The starting design is a 67-residue helical minibinder directed at a Bet v I/Major latex protein domain-containing protein from Selaginella moellendorffii.

Target sequence: MGAPSPISREIQVALPPSKLWEALKDPQMLVKASNQAVVSIENVDGDAATVGNTRMVKFNTDLVPYPFIKEELTMIDESTHTIGVSVIEGGLVGTQVSSLKWKLTLKPEGEGSLLLWSLDYEPKVPGTEEVDKFADGFVASIKQVEAYVLSL

Starting design: GDEELEEIKPEVEAILAKNPKEIDKEEVERLIRKAIEYLAKNPDSKQARRVLRALFSALYVYYYYNN

Folding the sequences together gives this model.
Amino acid sequence: MGAPSPISREIQVALPPSKLWEALKDPQMLVKASNQAVVSIENVDGDAATVGNTRMVKFNTDLVPYPFIKEELTMIDESTHTIGVSVIEGGLVGTQVSSLKWKLTLKPEGEGSLLLWSLDYEPKVPGTEEVDKFADGFVASIKQVEAYVLSL
Amino acid sequence: GDEELEEIKPEVEAILAKNPKEIDKEEVERLIRKAIEYLAKNPDSKQARRVLRALFSALYVYYYYNN
């Protein structure tokens, strides 16, 4: 396998950056917005919103093809609305990839936000199909958050 | 004004509350058409744009889970 293979997505969101940021930092909001796809997001180690914090995201396996991912917060910057995460266990890790990290930054765009998302990973298998599906899943989760907050 | 939108908001909320695999695509499309018709009469309606945006997001989510 070669060097890490970056993937990116740009997502237009009809929420101002501060509102989207608060939703993205709120595990209860993320669970509710997912409409049963995410069962829980539980702190495992370290303090919330602090680099090094790990948390367990558990999924409904009727909707998501793996039962959990364990995430480590690698970056959080309130002034730039930037979050960095490493998936350290579960999901595609161990079968499809040997490492998977992503980062998002929120920028103002009109009355809403542009979410700039990028993912770096080390492939264990040829092709990008499963990693692209993971990326599209992130886009879907952002659309769920957008729809949920807009309905309030 | 917004009375017409208030009539469809409960239906939109019901769709957005569903398990993604249980979303009725035809119902989402029907509500999109209603929101577009409302915007044609009320092109400055921010609420209608928000409703329409939520419905397109629901459609994206439908296709992601039901591809």
């Amino acid at each position: 396998m070669g060097a890490p293979s970056p993937i990116s997505r740009e997502i237009q969101v009809a929420l101002p950056p501060s509102k989207l940021w608060e939703a993205l930092k709120d595990p209860q909001m993320l669970v509710k917005a997912s409409n049963q796809a995410v069962v829980s997001i539980e702190n495992v180690d370290g303090d919330a919103a602090t680099v090094g914090n790990t948390r367990m995201v558990k999924f409904n396996t009727d909707l998501v093809p793996y039962p959990f991912i364990k995430e480590e917060l690698t970056m959080i910057d309130e002034s730039t609305h930037t979050i960095g995460v490493s998936v350290i266990e579960g999901g595609l890790v161990g079968t499809q990839v040997s490492s998977l990290k992503w980062k998002l930054t929120l920028k103002p765009e009109g009355e809403g936000s542009l979410l700039l998302w990028s993912l770096d990973y080390e492939p264990k298998v040829p092709g990008t199909e499963e990693v692209d599906k993971f990326a599209d899943g992130f886009v879907a989760s952002i659309k769920q958050v957008e729809a949920y907050v807009l309905s309030l | 004004g917004d009375e017409e939108l208030e009539e469809i908001k409960p239906e939109v909320e019901a769709i957005l509350a569903k398990n993604p695999k249980e979303i009725d695509k035809e119902e989402v499309e029907r509500l999109i058409r209603k929101a577009i018709e409302y915007l044609a009469k009320n092109p400055d309606s921010k609420q209608a744009r928000r409703v329409l945006r939520a419905l397109f997001s629901a459609l994206y989510v439908y296709y992601y889970y039901n591809n």

The binder lays its third helix along the target helix that runs from K133 to S151. The end of its first helix and the following loop reach target N35, D62 and L63. All structures and outcomes here are computed by a structural model, so they are plausible but have not been measured. Each mutant is compared with the parent, meaning the best design up to that point.

What happens with L16→Y/Y64→K/Y65→R, which alters the binder's first and third helices? Predicted binding is far weaker, and the parent stays. In the parent, L16 rests on target A147, Y64 covers target D136, G137 and A140, and Y65 leans on target L63. The mutant has no reliable pose. Exchanging two aromatic rings for flexible, charged chains may cost packing, but the damage cannot be assigned to one substitution.

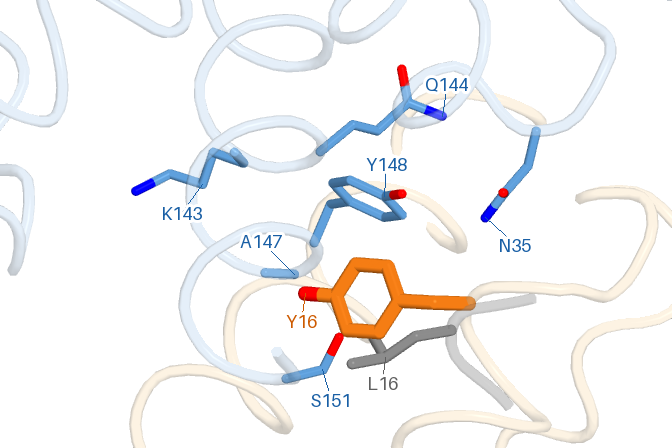
L16→Y on the parent's pose near target N35, A147 and Y148, with the old side chain gray, the new one orange and target residues blue. Only one of the repeated predictions is pictured each time, with dashes for its possible hydrogen bonds; some don't hold up in repeat predictions, and the text doesn't count them.

How does N19→D, in the binder's loop, fare? It comes out behind in the prediction. N19 packs against target L63, whereas the aspartate only grazes N35, Q36 and L63. Binder Y60 gains a hydrogen bond to the backbone of target D136, which does not make up the difference. A negative charge is probably a poorer neighbor for leucine than a neutral amide is.

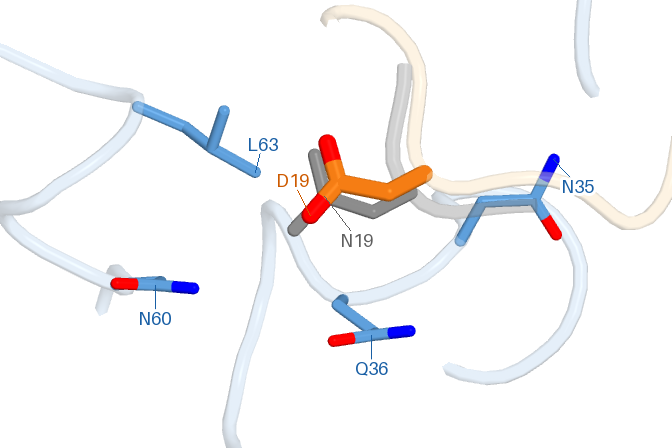
N19→D beside target N35, Q36 and L63.

And N19→H at the same position? Computed binding goes down. Histidine keeps the contact with target L63, binder P20 now touches that leucine too, and binder Y60 again bonds to the target D136 backbone. These contacts do not explain the decline. Taken with the aspartate result, it suggests that the loop prefers asparagine's particular size and polarity.

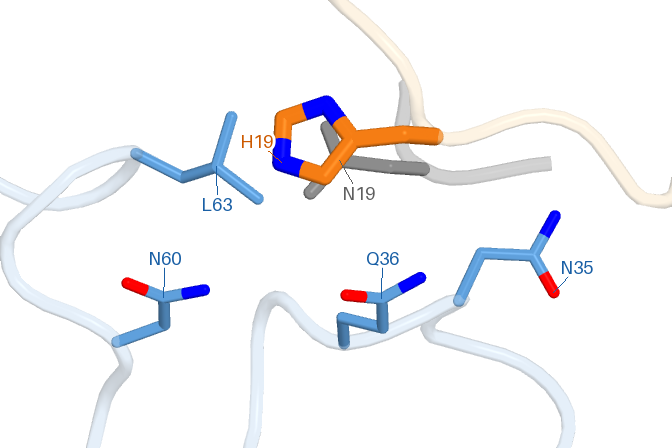
N19→H with target N35, Q36 and L63.

What does R50→L/S57→D/V61→I do along the third helix? The calculation strongly disfavors it. The original residues meet target L150, K143 and Q144 respectively, and S57 also hydrogen-bonds to target E146. No dependable pose emerges for the mutant. An aspartate at 57 could be repelled by E146, though either accompanying substitution might also be responsible.

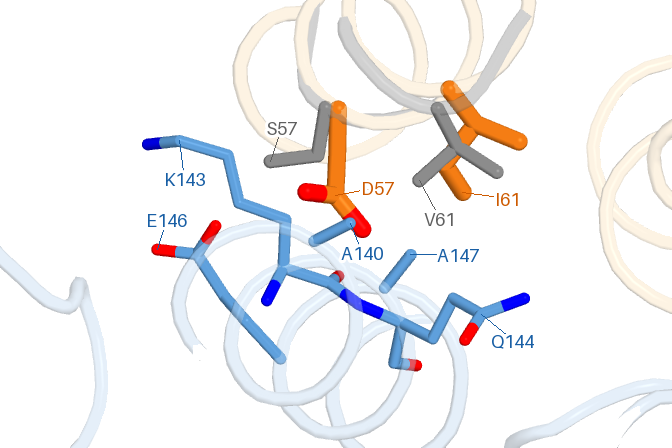
S57→D and V61→I, laid onto the parent's pose near target K143, Q144 and E146.

What follows from L16→V in the first helix? Predicted binding is stronger, and this mutant becomes the parent. Valine preserves leucine's backbone hydrogen bond to target N35 and its packing on A147. Elsewhere, binder R50 gains a hydrogen bond to the backbone of target L150. The shorter hydrophobic side chain may let the binder settle more comfortably against the target helix.

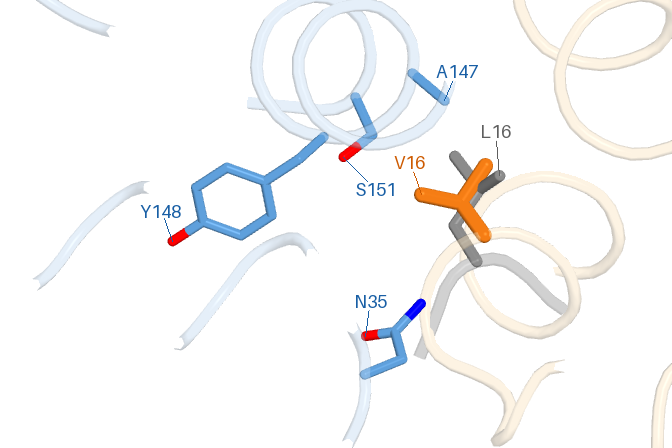
L16→V among target N35, A147, Y148 and S151.

How does E13→A/A17→V/N19→Q, spanning the first helix and loop, compare? The mutant falls behind in the prediction. Binder positions 13 and 17 only brush target S151 and N35, before and after. In this parent N19 packs on and hydrogen-bonds to target Q36, and glutamine does the same. Binder V16 adds packing on target Y148 and S151, but R50 loses its bond to the target L150 backbone. That loss may matter, though it cannot be traced to one substitution.

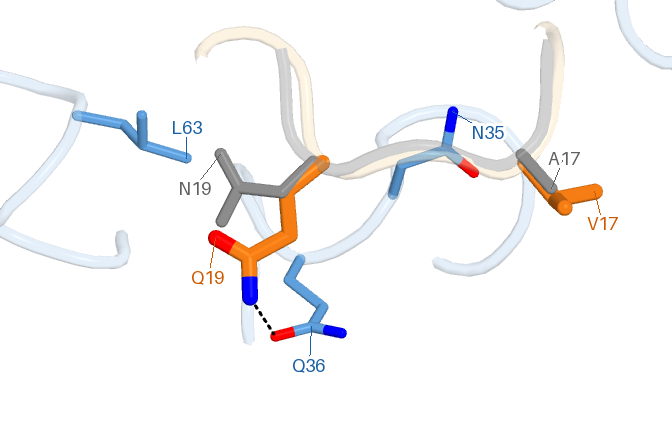
N19→Q and A17→V near target N35, Q36 and L63.

What is the effect of R50→K in the third helix? Computed binding drops. Lysine still packs on target L150 but lacks arginine's hydrogen bond to that residue's backbone. New packing by binder V16 on target Y148 and S151, and by binder V61 on target K143, does not compensate. Since the charge is unchanged, arginine's reach and broad hydrogen-bonding tip are the likely advantage.

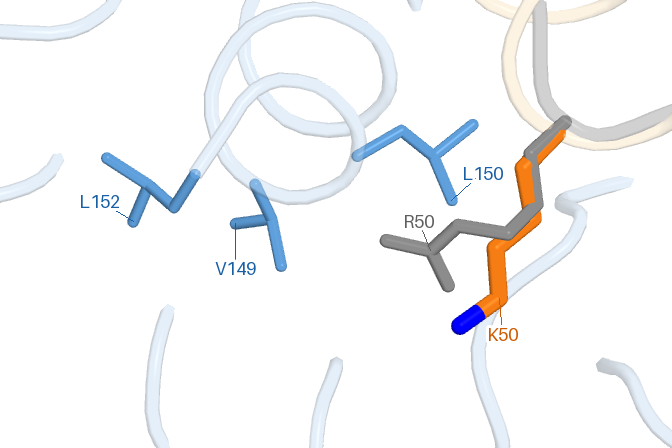
R50→K next to target V149, L150 and L152.

Where does K18→T/A54→F/Y64→I, in the loop and third helix, leave the design? It ends up far behind in the prediction, with no trustworthy pose. In the parent, K18 makes a backbone hydrogen bond with target N35, A54 sits against target A147, and Y64 bonds to the target K133 backbone. Phenylalanine may be too large for alanine's space, and isoleucine has no hydroxyl to offer, but their effects are not separated.

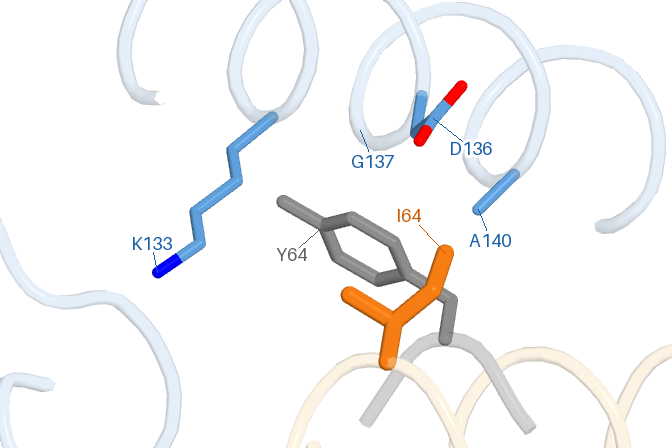
Y64→I with target K133, D136, G137 and A140.

What about R50→Y/A54→E/Y64→L, all on the third helix? Predicted binding is much weaker, and the model cannot place the mutant with confidence. The substitutions remove the side chains that bond to the backbone of target L150 and K133, and they put a charge where alanine meets target A147. Any of these could be costly.

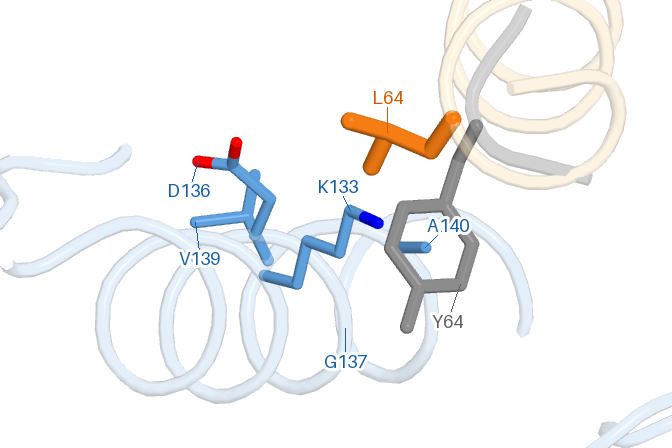
Y64→L, laid onto the parent's pose beside target K133, D136, G137 and A140.

How does the calculation treat R53→E in the third helix? It is heavily disfavored. R53 forms a salt bridge with target E146, hydrogen-bonds to the Q12 backbone and packs on A14, E146 and L150, although it lies near the like-charged K143. Glutamate merely skims A14 and L150. A negative charge facing E146, along with the lost packing, probably accounts for the result.

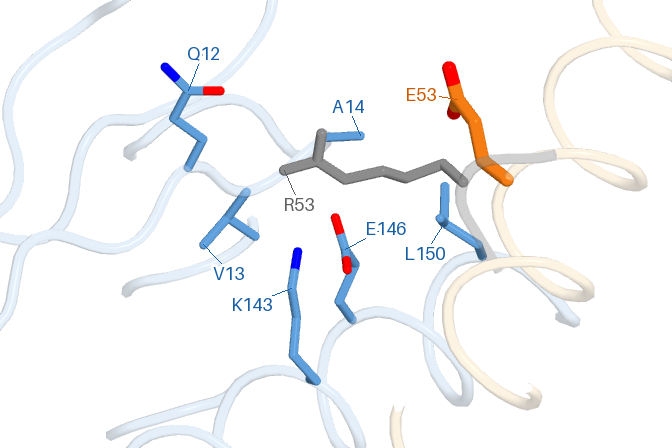
R53→E among target Q12, A14, K143, E146 and L150.

What does K18→Y do in the loop? Computed binding goes down sharply. Both residues make the same backbone hydrogen bond with target N35, so the contacts offer no explanation. The lysine's charge or its influence on the loop's shape might matter, but that is conjecture.

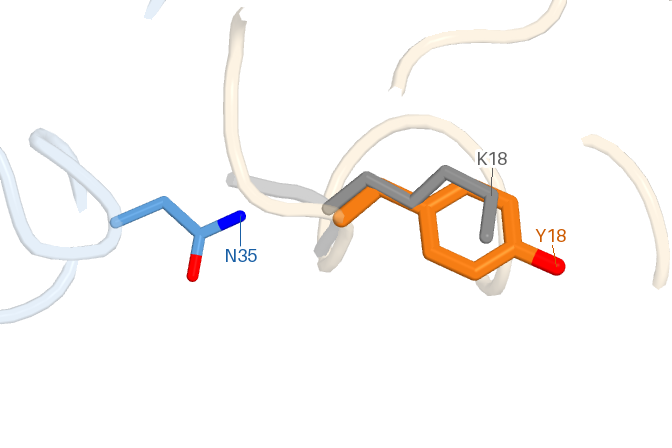
K18→Y beside target N35.

How does Y64→E, near the end of the third helix, turn out? Predicted binding is weaker. Glutamate still touches target D136 and A140, but it gives up the packing on G137 and the hydrogen bond to the K133 backbone, and it brings a negative charge close to D136. Binder V61 gains contact with target K143. The shallow surface around glycine and alanine seems better suited to a flat, uncharged ring.

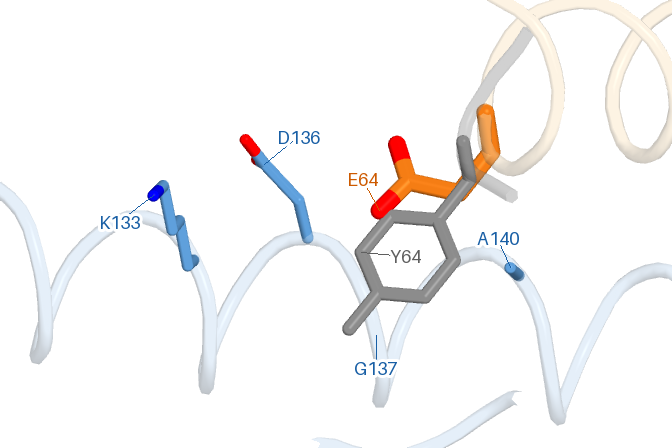
Y64→E facing target K133, D136, G137 and A140.

What comes of N19→T/R53→K/Y60→V, in the loop and third helix? The mutant lands well behind in the prediction. Threonine touches target Q36 without asparagine's hydrogen bond. Lysine retains only the packing on target A14, losing the E146 salt bridge and the Q12 backbone bond. Valine reaches target K143 but not V139 or A140, which Y60 covers. Despite some added packing by binder V16 and V61, the interface thins at every substituted position, and the losses may add up.

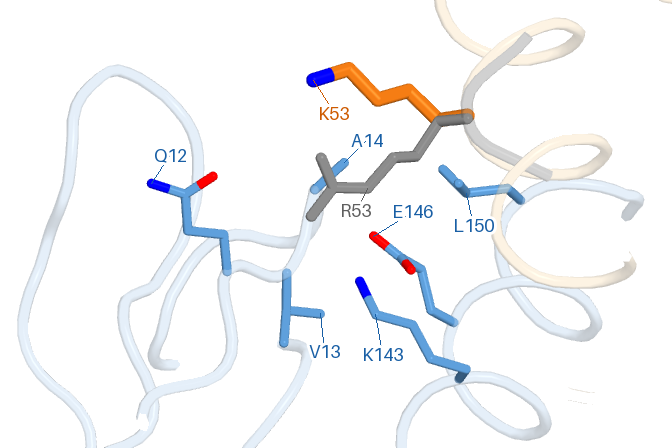
R53→K near target Q12, A14, K143 and E146.

What happens with V61→H on the third helix? The calculation disfavors it by a wide margin. V61 packs against target Q144, and with histidine no credible pose is found. A larger, more polar ring probably fits badly where the two helices lie close together.

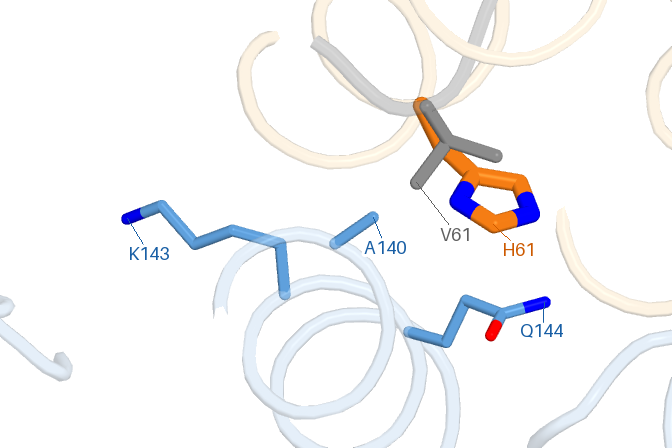
V61→H with target A140, K143 and Q144.

And S57→A, one turn earlier on that helix? Computed binding goes up, and the mutant takes over as parent. Serine packs on target K143 and hydrogen-bonds to E146, while alanine gives up that bond and packs on K143, E146 and A147. Binder V16, A54 and V61 add contacts with target S151, L150 and K143 respectively, although R53 stops packing on target E146. A small, nonpolar, helix-favoring residue appears to be worth more here than the hydrogen bond.

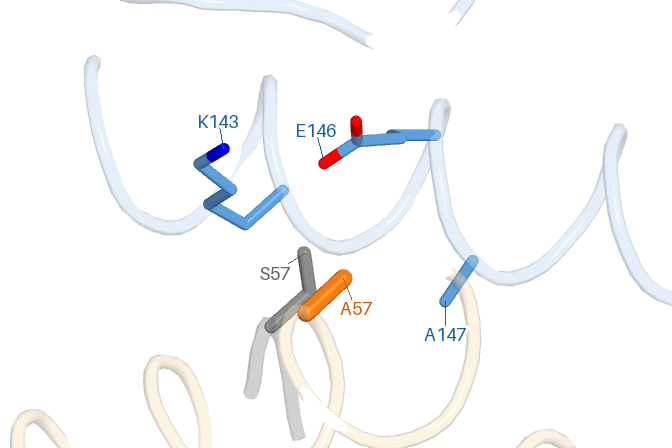
S57→A against target K143, E146 and A147.

How does A17→G/K21→R/R53→H, spread over the first helix, loop and third helix, fare? It comes out ahead in the prediction, and all three substitutions pass into the new parent. Position 17 still only grazes target N35. R21, like the lysine, bonds to the target D62 backbone and packs on L63. In the outgoing parent R53 packs only on target A14, and histidine does likewise. These unchanged contacts do not explain the gain, and no single substitution can claim it.

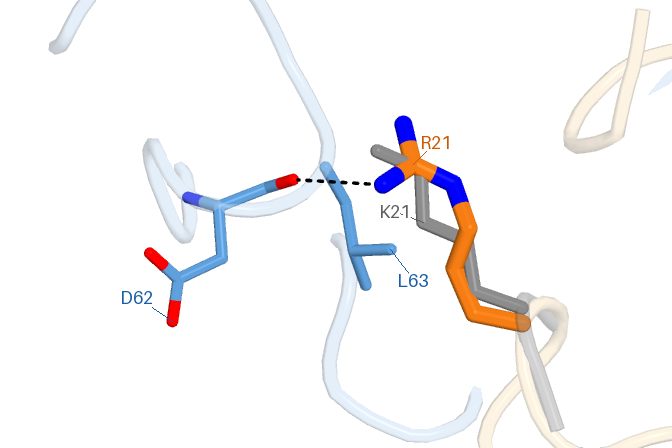
K21→R beside target D62 and L63.

What does H53→Y/Y60→F/Y64→H do on the third helix? Predicted binding weakens, so the parent is kept. Y53 maintains the contact with target A14. F60 holds target V139 and K143 but loses A140, while H64 holds target D136 and A140 but loses G137 and the K133 backbone bond. Aromatic character alone may not replace tyrosine's length and hydroxyl, though the individual effects are unresolved.

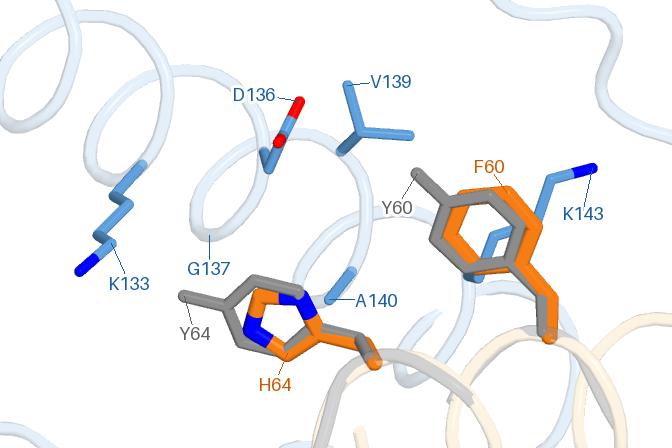
Y64→H and Y60→F along target K133, D136, G137, V139, A140 and K143.

What is the result of G17→S at the end of the first helix? Computed binding is essentially unchanged, and glycine stays. Both residues make only glancing contact with target N35, which suggests that this peripheral position accepts either small residue.

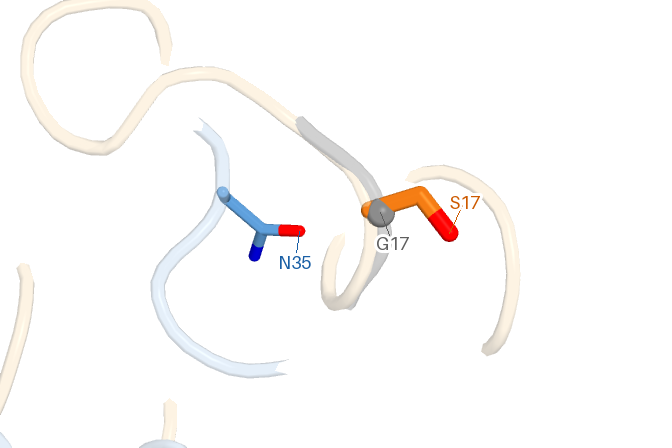
G17→S near target N35.

How does Y65→K, at the tip of the third helix, compare? Predicted binding is far weaker, and the substitution is dropped. Y65 packs on target L63, whereas the lysine mutant yields no convincing pose. A charged chain probably cannot supply the broad hydrophobic contact of the ring, a reading consistent with the earlier mutant containing Y65→R.

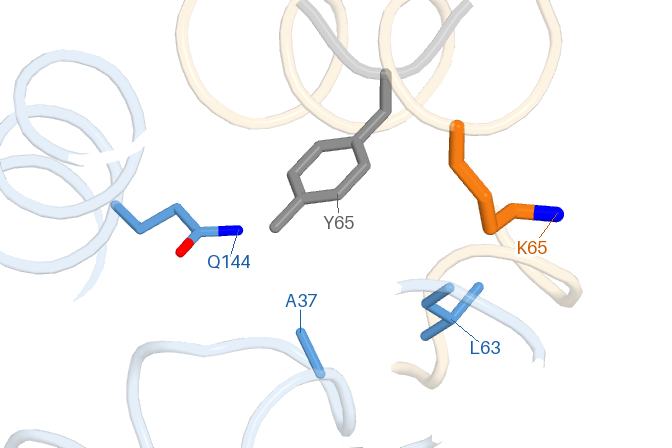
Y65→K with target A37, L63 and Q144.

The best design overall carries L16→V/A17→G/K21→R/R53→H/S57→A. Its predicted binding is much stronger than that of the starting design, and its interface is modelled with confidence.

Final design: GDEELEEIKPEVEAIVGKNPREIDKEEVERLIRKAIEYLAKNPDSKQARRVLHALFAALYVYYYYNN

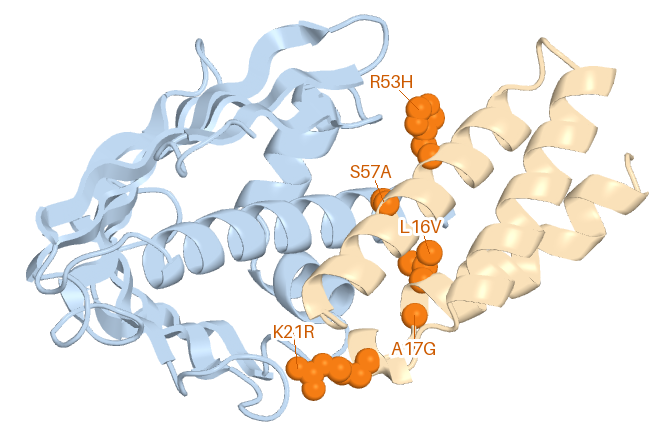
The whole final complex, with the target pale blue, the binder pale orange and the side chains that differ from the start as orange spheres.

Against this target, the predictions favor compact, nonpolar side chains facing the helix from K143 to S151: binder V16, A54, A57 and V61. The evidence is most direct at 16, 57 and 61, since 54 changes only in combination. They also favor tyrosines at binder positions 60, 64 and 65, covering the target's K133 to K143 stretch and L63, with the case for Y60 likewise resting on combined substitutions. Arginine is preferred at binder position 50, where it bonds to the backbone of target V149 and L150. In the binder's loop, K18 and N19 are best retained beside target N35, Q36 and L63, and R21 reaches the target D62 backbone.

Binder position 17 takes glycine or serine, and histidine serves at 53, so the best design does without a salt bridge to target E146. The predictions argue against acidic residues at binder positions 19, 53 and 64, histidine at 19 or 61, tyrosine at 18, and lysine at 50 or 65.